Scientist: The target is the copper chaperone CopZ from Cytophagales: MNTILTDILIFKTNILEADIPAIAVVLNAESRITRWSVDCGDIDCVLRIEAQQIATTDVIRLVRKAGFHCEELPD

The starting antibody Fv, numbered sequentially along each chain, is: VH: QVQLVQSGAEVKKPGASVKVSCKAFGYTFTEDWVHWVRQAPGQGLEWVGWILPDNGRTRYAQKFQGRVTMTRDTSISTAYMELSRLRSDDTAVYYCARVGEEYYDAMDSWGQGTMVTVSS VL: DIQMTQSPSSVSASVGDRVTIACQASQYVQDDLNWYQQRPGKAPQLLIYKASSLYSGVPSRFSGSGSGTDFTLTINSLQPEDFATYYCQQGRTSLWTFGGGTKLEIK

Co-folded model of the target and the binder:
């Protein structure tokens, strides 16, 4: 079994709690994403992605496809 | 160079529908959402909604919910906004605009506008 | 919905003047605030994004500041082409809203 490094990717979004079902459809369909969460109580609506071999630009594209703003938070 | 070209002016009677087109050039049409914004004569800008051309997903301002339908035809890179049951206060210029990620989803490119006049 | 209130609704100024336009959000929008310029008879154009970043080709006499709920557009040394209407717009929620506009007129 190859060891695959899991990346933690953090994004600012405009996802509201009521929108979680819509974003879940998109994120759960992406096999490179192993876990995700949205902090809807956070002012940045922070999206946390645990993933393998996915670029931040790919995640931004996925979230924008669901109709939400998404930008990378600084390290 | 990004360009959005809209259909020509329309004159409609109350109760009719209007369908405005917005043809996109100079970018990958399916990658960025298209927003619609209107402006009544002498008034400010009013957001109508958006469509994401890739999958046809839409979001409408509550004021227009039930009267507006946004669609697209990806084969000709064209977005559409249809507004039904028109009333005189729907008289406005209707703009389409692209929202691209490089400016953090600001409306970075606008069509020339389509005047829709609703009069009896 | 987040309401955007601009002030003043109009301002008269001369070429060379410094003008400041205010925009206030009814809820925190952080830096998800854009400014648009609309010259008479033209479509709006993006001027400033993320509260303070200039859009491509926008002259440095334009600047934006603010975060949270209170935002300012400043135009230093007004030029004839700057007489236009300016709109703020919040992009914090998926229900986007514009301010009422500020018309900048020649004195």
């Amino acid at each position: 079994m190859n060891t695959i490094l899991t990346d933690i990717l953090i994004f600012k979004t405009n996802i509201l709690e009521a929108d979680i079902p819509a974003i879940a459809v998109v994120l759960n369909a992406e096999s490179r994403i192993t876990r995700w969460s949205v902090d809807c109580g956070d002012i940045d609506c922070v999206l946390r992605i645990e993933a393998q071999q996915i670029a931040t630009t790919d995640v931004i594209r996925l979230v924008r496809k669901a109709g939400f703003h998404c930008e990378e938070l600084p390290d | 160079q990004v360009q959005l070209v809209q259909s020509g002016a329309e004159v409609k009677k109350p109760g009719a529908s209007v369908k405005v087109s917005c043809k996109a050039f100079g970018y990958t049409f399916t990658e960025d959402w298209v927003h619609w914004v209107r402006q009544a004569p002498g008034q400010g800008l009013e957001w109508v909604g958006w469509i994401l051309p890739d999958n046809g997903r839409t979001r409408y301002a509550q004021k227009f919910q039930g009267r507006v339908t946004m669609t697209r035809d990806t084969s000709i890179s064209t977005a559409y906004m249809e507004l039904s049951r028109l009333r005189s206060d729907d008289t406005a210029v209707y703009y389409c605009a692209r929202v691209g990620e490089e400016y953090y989803d600001a409306m970075d490119s606008w069509g020339q506008g389509t005047m829709v006049t609703v009069s009896s | 919905d987040i309401q955007m209130t601009q002030s003043p609704s109009s301002v008269s100024a001369s070429v060379g003047d410094r003008v400041t336009i205010a925009c206030q959000a009814s809820q925190y929008v952080q830096d998800d605030l854009n400014w648009y310029q609309q010259r008479p008879g033209k479509a709006p154009q993006l001027l400033i994004y993320k509260a303070s970043s200039l859009y491509s080709g926008v002259p440095s006499r334009f600047s934006g500041s603010g975060s949270g709920t209170d935002f300012t557009l400043t135009i230093n040394s007004l030029q004839p082409e700057d007489f236009a209407t300016y709109y703020c717009q919040q992009g914090r929620t998926s229900l986007w809203t514009f301010g009422g506009g500020t018309k900048l007129e020649i004195k």

Every structure and binding outcome here is predicted from a modeled interface, not measured.

Assess whether heavy-chain Thr30Val/Asn55Arg with light-chain Ser94Lys damages binding.

Colleague: It does; predicted binding suffers. Heavy-chain Asn55 hydrogen-bonds to the backbone of target Lys65, light-chain Ser94 grazes target Asn14, and heavy-chain Thr30 has no lasting contact. The variant cannot be placed reliably, so losing that bond is only a possible cause. The starting design remains the parent.

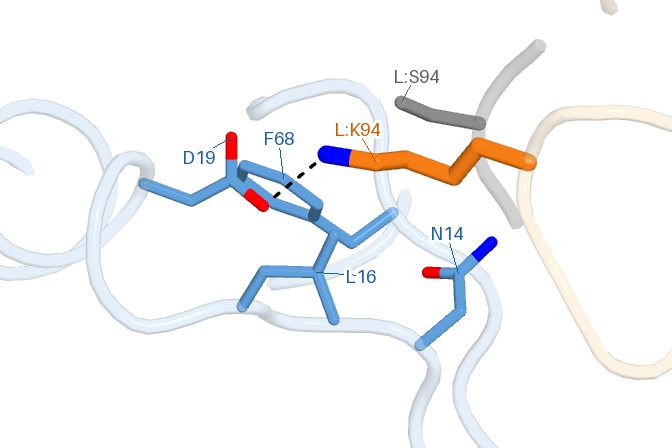
Light-chain Ser94Lys is shown with the old side chain gray, the new one orange, and target Asn14, Asp19 and Phe68 blue. Each close-up shows one of several predicted models, with close polar atoms joined by dashes; some don't hold up in repeat predictions, and the text doesn't count them.

Scientist: Is binding worse or better with heavy-chain Arg57Leu and light-chain Gln30Ser?

Colleague: Better, by prediction. Heavy-chain Leu57 gives up arginine's hydrogen bond to the backbone of target Ala66 and only brushes that area. Light-chain Gln30 lies against target Ile43 and bonds to Asp44, whereas serine bonds to target Lys12. A short polar group may fit better there, though either swap could be responsible. Both carry forward.

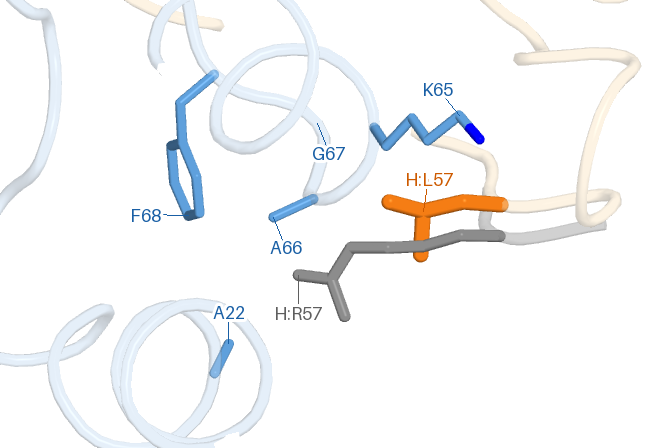
Heavy-chain Arg57Leu is shown with target Lys65, Ala66 and Gly67.

Scientist: What happens to affinity with heavy-chain Leu52Tyr/Asp105Glu and light-chain Ser94Leu?

Colleague: Predicted affinity falls sharply, so the parent stays. Heavy-chain Asp105, in CDR-H3, forms a salt bridge with target Arg64 and a hydrogen bond with His69. Heavy-chain Leu52 rests on target Lys65, and light-chain Ser94 skims target Asn14. The larger replacements may crowd these sites, but there is no dependable structure to check.

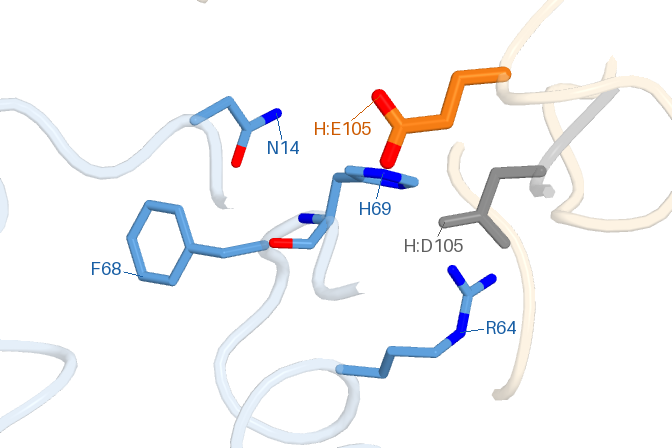
Heavy-chain Asp105Glu appears with target Arg64, Phe68 and His69.

Scientist: Assess whether heavy-chain Trp33Gln with light-chain Arg92Leu damages binding.

Colleague: It does; modeled binding suffers badly, and neither is kept. Heavy-chain Trp33 covers target Gly67 and Phe68. Light-chain Arg92 hydrogen-bonds to the target backbone at Thr13 and Ile43 and leans on Asp44. A leucine side chain cannot donate those bonds, which may contribute, although the variant's placement is uncertain.

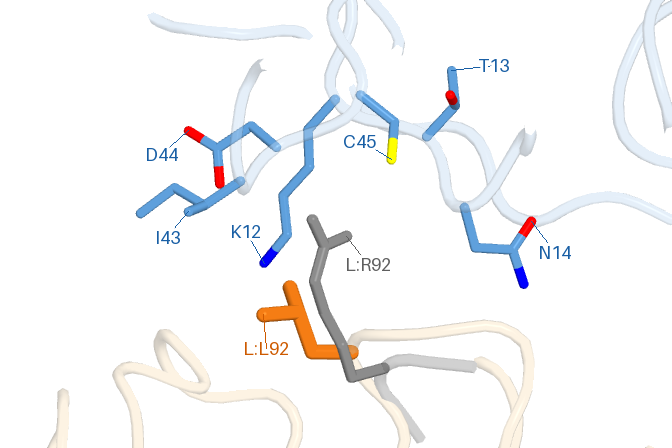
Light-chain Arg92Leu is drawn with target Thr13, Ile43 and Asp44.

Scientist: Is binding worse or better with heavy-chain Trp33Glu/Asp105Tyr?

Colleague: Far worse in the prediction, with no trustworthy binding arrangement. This step puts a charge where a ring meets target Gly67 and Phe68, and removes an acid paired with target Arg64. Either could be costly, and the parent stands.

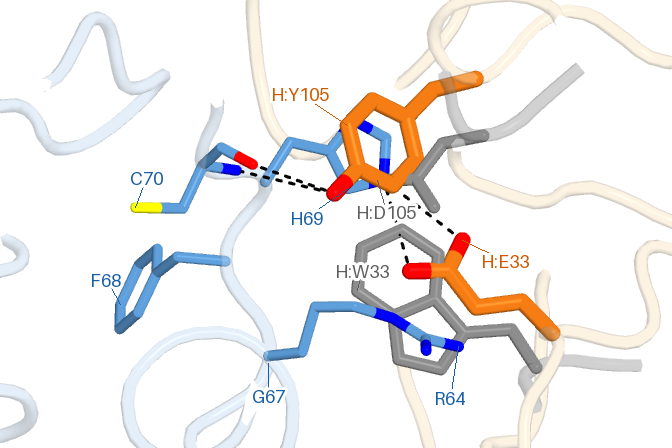
Heavy-chain Trp33Glu/Asp105Tyr is shown with target Arg64, Gly67, Phe68 and His69.

Scientist: What happens to affinity when heavy-chain Trp33Glu and light-chain Arg92Glu are introduced?

Colleague: Computed affinity falls steeply, and both are dropped. The new contacts are unresolved, but light-chain Glu92 cannot donate arginine's hydrogen bonds and might repel target Asp44. That effect cannot be separated from the heavy-chain swap.

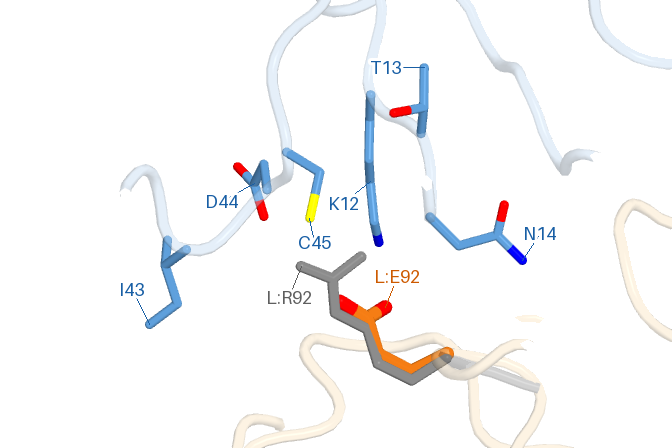
Light-chain Arg92Glu, with the variant laid onto the parent's pose, appears beside target Thr13, Ile43 and Asp44.

Scientist: Assess whether heavy-chain Glu31Tyr/Trp33Asn damages binding.

Colleague: It doesn't; predicted binding is about stable, and the parent stays. Heavy-chain Tyr31 loses glutamate's salt bridge to target Arg61 and its backbone bond to Arg64. Heavy-chain Asn33 still touches target Gly67 and adds a bond to its backbone. Heavy-chain Trp50 takes over contact with target Phe68, while some contacts with target Lys65 disappear. Tryptophan at heavy-chain 33 thus seems replaceable when a new bond and its neighbors compensate.

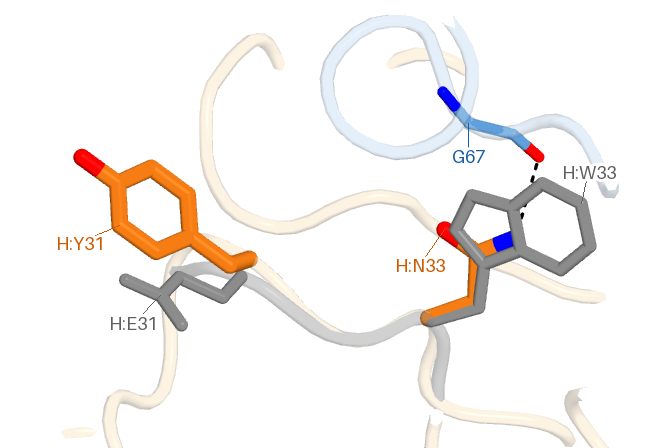
Heavy-chain Glu31Tyr/Trp33Asn is shown with target Gly67, the old binder laid onto the new pose.

Scientist: Is binding worse or better with heavy-chain Glu31Asp/Met107Leu?

Colleague: Neither; the prediction is essentially unchanged, so neither is adopted. The shorter heavy-chain Asp31 loses the bridge to target Arg61 and only grazes Arg64, suggesting that the bridge matters little. Neither residue at heavy-chain 107 steadily touches the target.

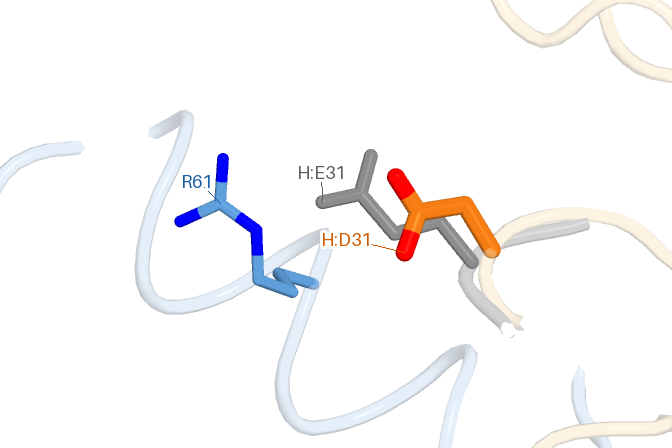
Heavy-chain Glu31Asp appears with target Arg61.

Scientist: What happens to affinity when heavy-chain Glu31Asp comes with light-chain Ser94Gln?

Colleague: Predicted affinity rises, and both enter the parent. Where serine only brushes target Asn14, light-chain Gln94 reaches the backbone of target Gly67 with a hydrogen bond and settles against Phe68. Heavy-chain Asp31 keeps a backbone bond to target Arg64 without the Arg61 bridge. Since that swap also appears in the preceding neutral step, glutamine's longer polar side chain is the likelier cause.

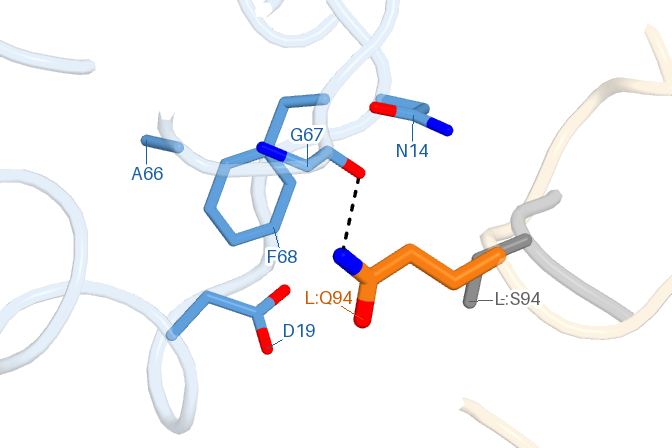
Light-chain Ser94Gln is drawn with target Asn14, Gly67 and Phe68.

Scientist: Assess whether heavy-chain Trp33Met/Asp105Arg damages binding.

Colleague: It does; modeled binding suffers greatly, and the parent is retained. Heavy-chain Met33 loses the ring's contacts with target Arg64, Gly67 and Phe68. Heavy-chain Arg105 lies against target Asn14 and His69 but lacks aspartate's salt bridge and hydrogen bond. A positive charge probably suits the surroundings of target Arg64 poorly, though both swaps remove contacts.

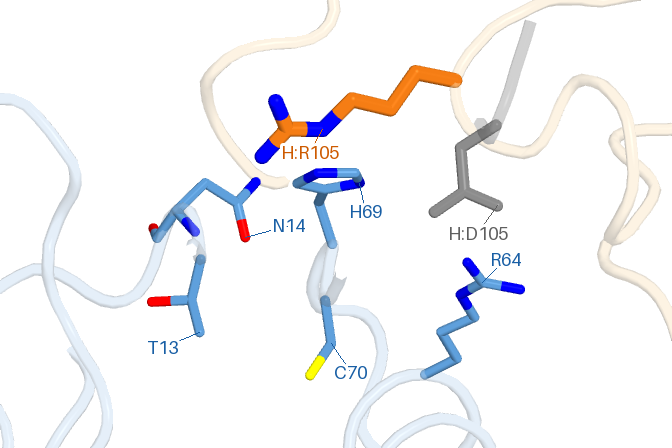
Heavy-chain Asp105Arg is shown with target Asn14, Arg64 and His69.

Scientist: Is binding worse or better with heavy-chain Gly100Ala/Asp105Glu and light-chain Gln94Ser?

Colleague: Worse, as modeled, so none is kept. Heavy-chain Glu105 preserves aspartate's bonds to target Arg64 and His69, and heavy-chain Ala100, like glycine, hardly meets that arginine. However, heavy-chain Trp33 and Val99 lose their hold on it, and light-chain Ser94 gives up target Gly67 and Phe68. Both the lost glutamine and a shifted CDR-H3 could contribute.

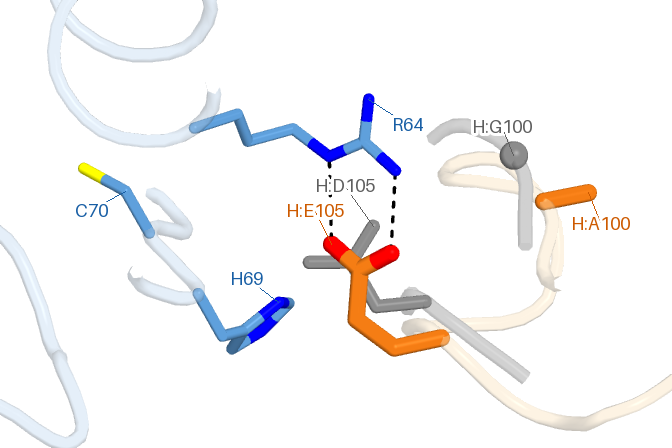
Heavy-chain Gly100Ala/Asp105Glu appears with target Arg64, His69 and Cys70.

Scientist: What happens to affinity with heavy-chain Asp32Ser/Leu57Lys and light-chain Thr93Tyr?

Colleague: Expected affinity falls a long way, and the parent stays. Heavy-chain Ser32 loses the salt bridge to target Arg64, and heavy-chain Asp31 and Asp105 lose their bonds to it too. Heavy-chain Lys57 gains a bond to the backbone of target Ala66, while light-chain 93 still only skims target Asn14. The unraveling around target Arg64 plausibly outweighs the new bond.

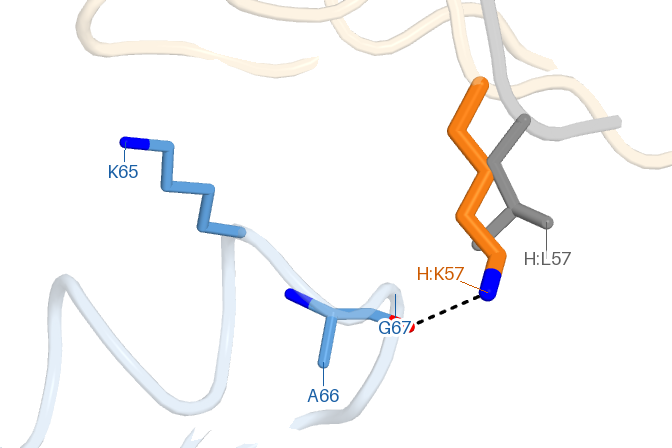
Heavy-chain Leu57Lys is drawn with target Lys65, Ala66 and Gly67.

Scientist: Assess whether heavy-chain Asp31Glu/Glu101Phe with light-chain Tyr28Met damages binding.

Colleague: It doesn't; predicted binding improves, and all three carry forward. The partners stay the same: heavy-chain 31 bonds through its backbone to target Arg64, heavy-chain 101 rests on target Ile60 and Arg64, and light-chain 28 meets target Ile43. Phenylalanine may suit isoleucine and arginine's hydrocarbon stem better than glutamate does, but the contacts alone do not explain the gain.

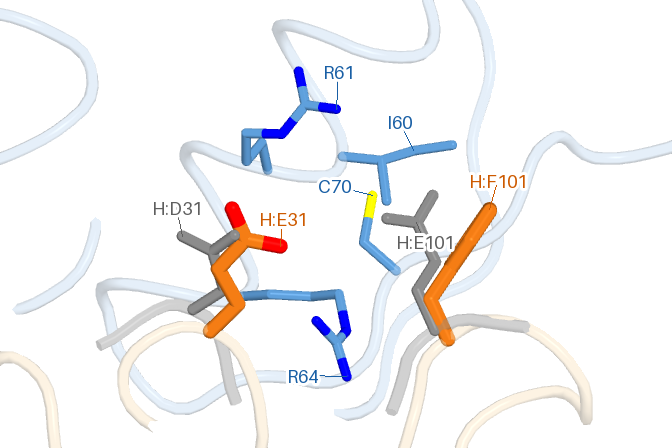
Heavy-chain Asp31Glu/Glu101Phe is shown with target Ile60, Arg61 and Arg64.

Scientist: Is binding worse or better with heavy-chain Gly100Gln/Asp105Tyr?

Colleague: Much worse, by prediction, so both are discarded. Heavy-chain Tyr105 still touches target His69 and bonds to Asn14, but the bridges to target Arg64 from heavy-chain 105 and Asp32 vanish. Heavy-chain Gln100 loses even glycine's faint contact. A neutral ring apparently cannot stand in for the acid.

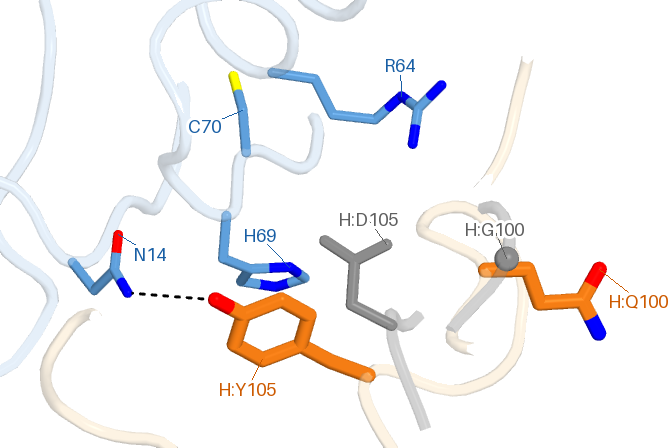
Heavy-chain Gly100Gln/Asp105Tyr appears with target Asn14, Arg64 and His69.

Scientist: What happens to affinity when heavy-chain Leu52His/Gly100Trp/Asp105His is introduced?

Colleague: Computed affinity drops heavily, leaving the parent in place. The swaps replace the leucine against target Lys65, add bulk near target Arg64 and remove an acid paired with it. Crowding and lost charge pairing are plausible, but no reliable complex emerges to distinguish them.

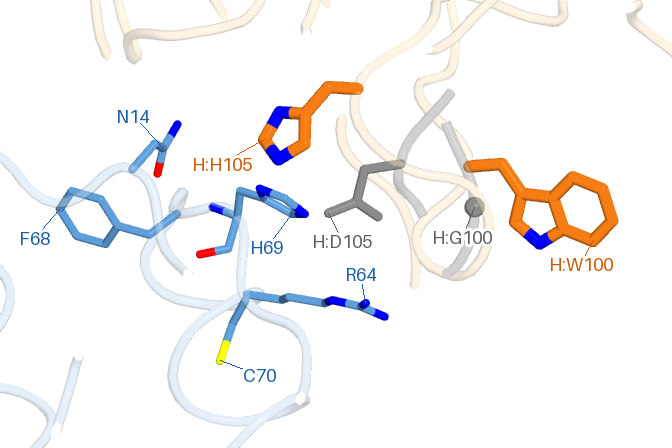
Heavy-chain Gly100Trp/Asp105His is drawn with target Arg64, Phe68 and His69.

Scientist: Assess whether heavy-chain Glu31Trp with light-chain Ser30Tyr damages binding.

Colleague: It does; predicted binding suffers severely, and neither is kept. In the parent, light-chain Ser30 bonds to target Lys12 and Asp44 and nestles against Ile43, while heavy-chain Glu31 bonds through its backbone to target Arg64. The variant's position is unclear. Since heavy-chain 31 tolerates tyrosine in an earlier step, crowding at light-chain 30 is the stronger suspicion.

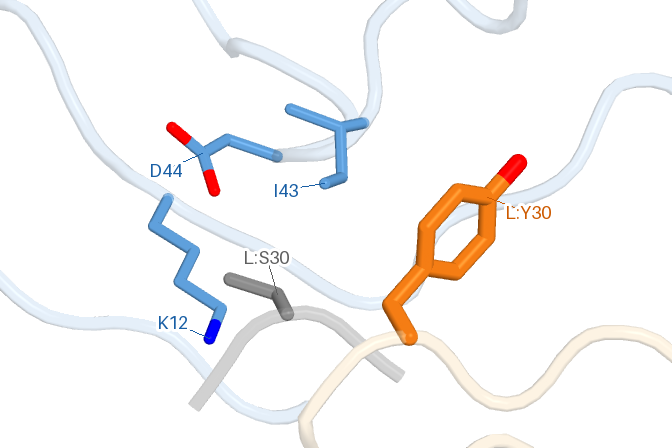
Light-chain Ser30Tyr is shown with target Lys12, Ile43 and Asp44.

Scientist: Is binding worse or better with heavy-chain Trp50Phe/Phe101Gln?

Colleague: Worse in the model, so the parent holds. Heavy-chain Phe50 keeps tryptophan's contact with target Gly67, while heavy-chain Gln101 retains target Arg64 but loses Ile60. That fits a preference for nonpolar cover there, though contacts also shift elsewhere, including a lost bond from light-chain Arg92 to target Thr13.

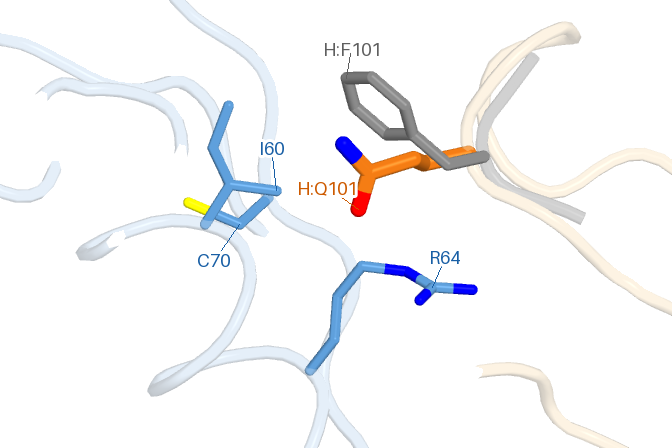
Heavy-chain Phe101Gln appears with target Ile60, Arg64 and Cys70.

Scientist: Which design is best overall?

Colleague: The one carrying heavy-chain Arg57Leu/Glu101Phe and light-chain Tyr28Met/Gln30Ser/Ser94Gln, with heavy-chain 31 back at glutamate. It is predicted to bind far better than the start, with moderate confidence in its interface.

Its sequence is: VH: QVQLVQSGAEVKKPGASVKVSCKAFGYTFTEDWVHWVRQAPGQGLEWVGWILPDNGLTRYAQKFQGRVTMTRDTSISTAYMELSRLRSDDTAVYYCARVGFEYYDAMDSWGQGTMVTVSS VL: DIQMTQSPSSVSASVGDRVTIACQASQMVSDDLNWYQQRPGKAPQLLIYKASSLYSGVPSRFSGSGSGTDFTLTINSLQPEDFATYYCQQGRTQLWTFGGGTKLEIK

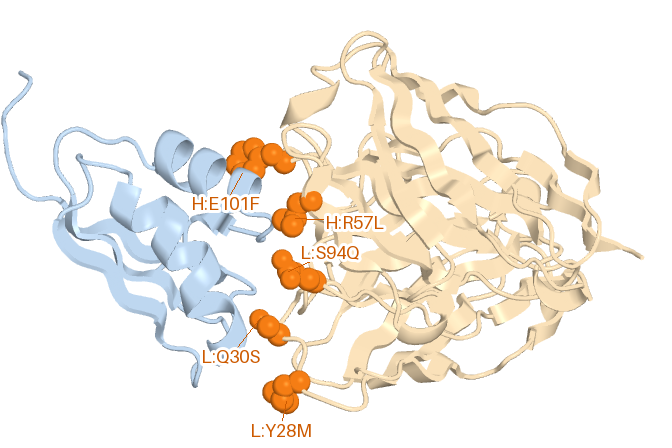
The whole final complex shows the target in pale blue and the binder in pale orange, with side chains that differ from the start as orange spheres.

Scientist: What does this target want from a binder?

Colleague: The predictions favor surrounding target Arg64 with aspartates at heavy-chain 32 and 105, the latter also bonding to target His69, plus a nonpolar ring at heavy-chain 101 that reaches target Ile60. Target Gly67 and Phe68 suit glutamine at light-chain 94 and tryptophan at heavy-chain 33, though asparagine there is tolerated in one pairing. Heavy-chain Leu52, Asp54 and Asn55 hold target Lys65.

Around target Lys12, Ile43 and Asp44, the favored light chain offers a small polar residue at 30, acids at 31 and 32, and arginine at 92 to bond to the target backbone.

The predictions argue against removing the acids around target Arg64, replacing light-chain Arg92, or adding bulk at light-chain 30 or heavy-chain 100. Because every step combines swaps, each of these preferences remains an inference.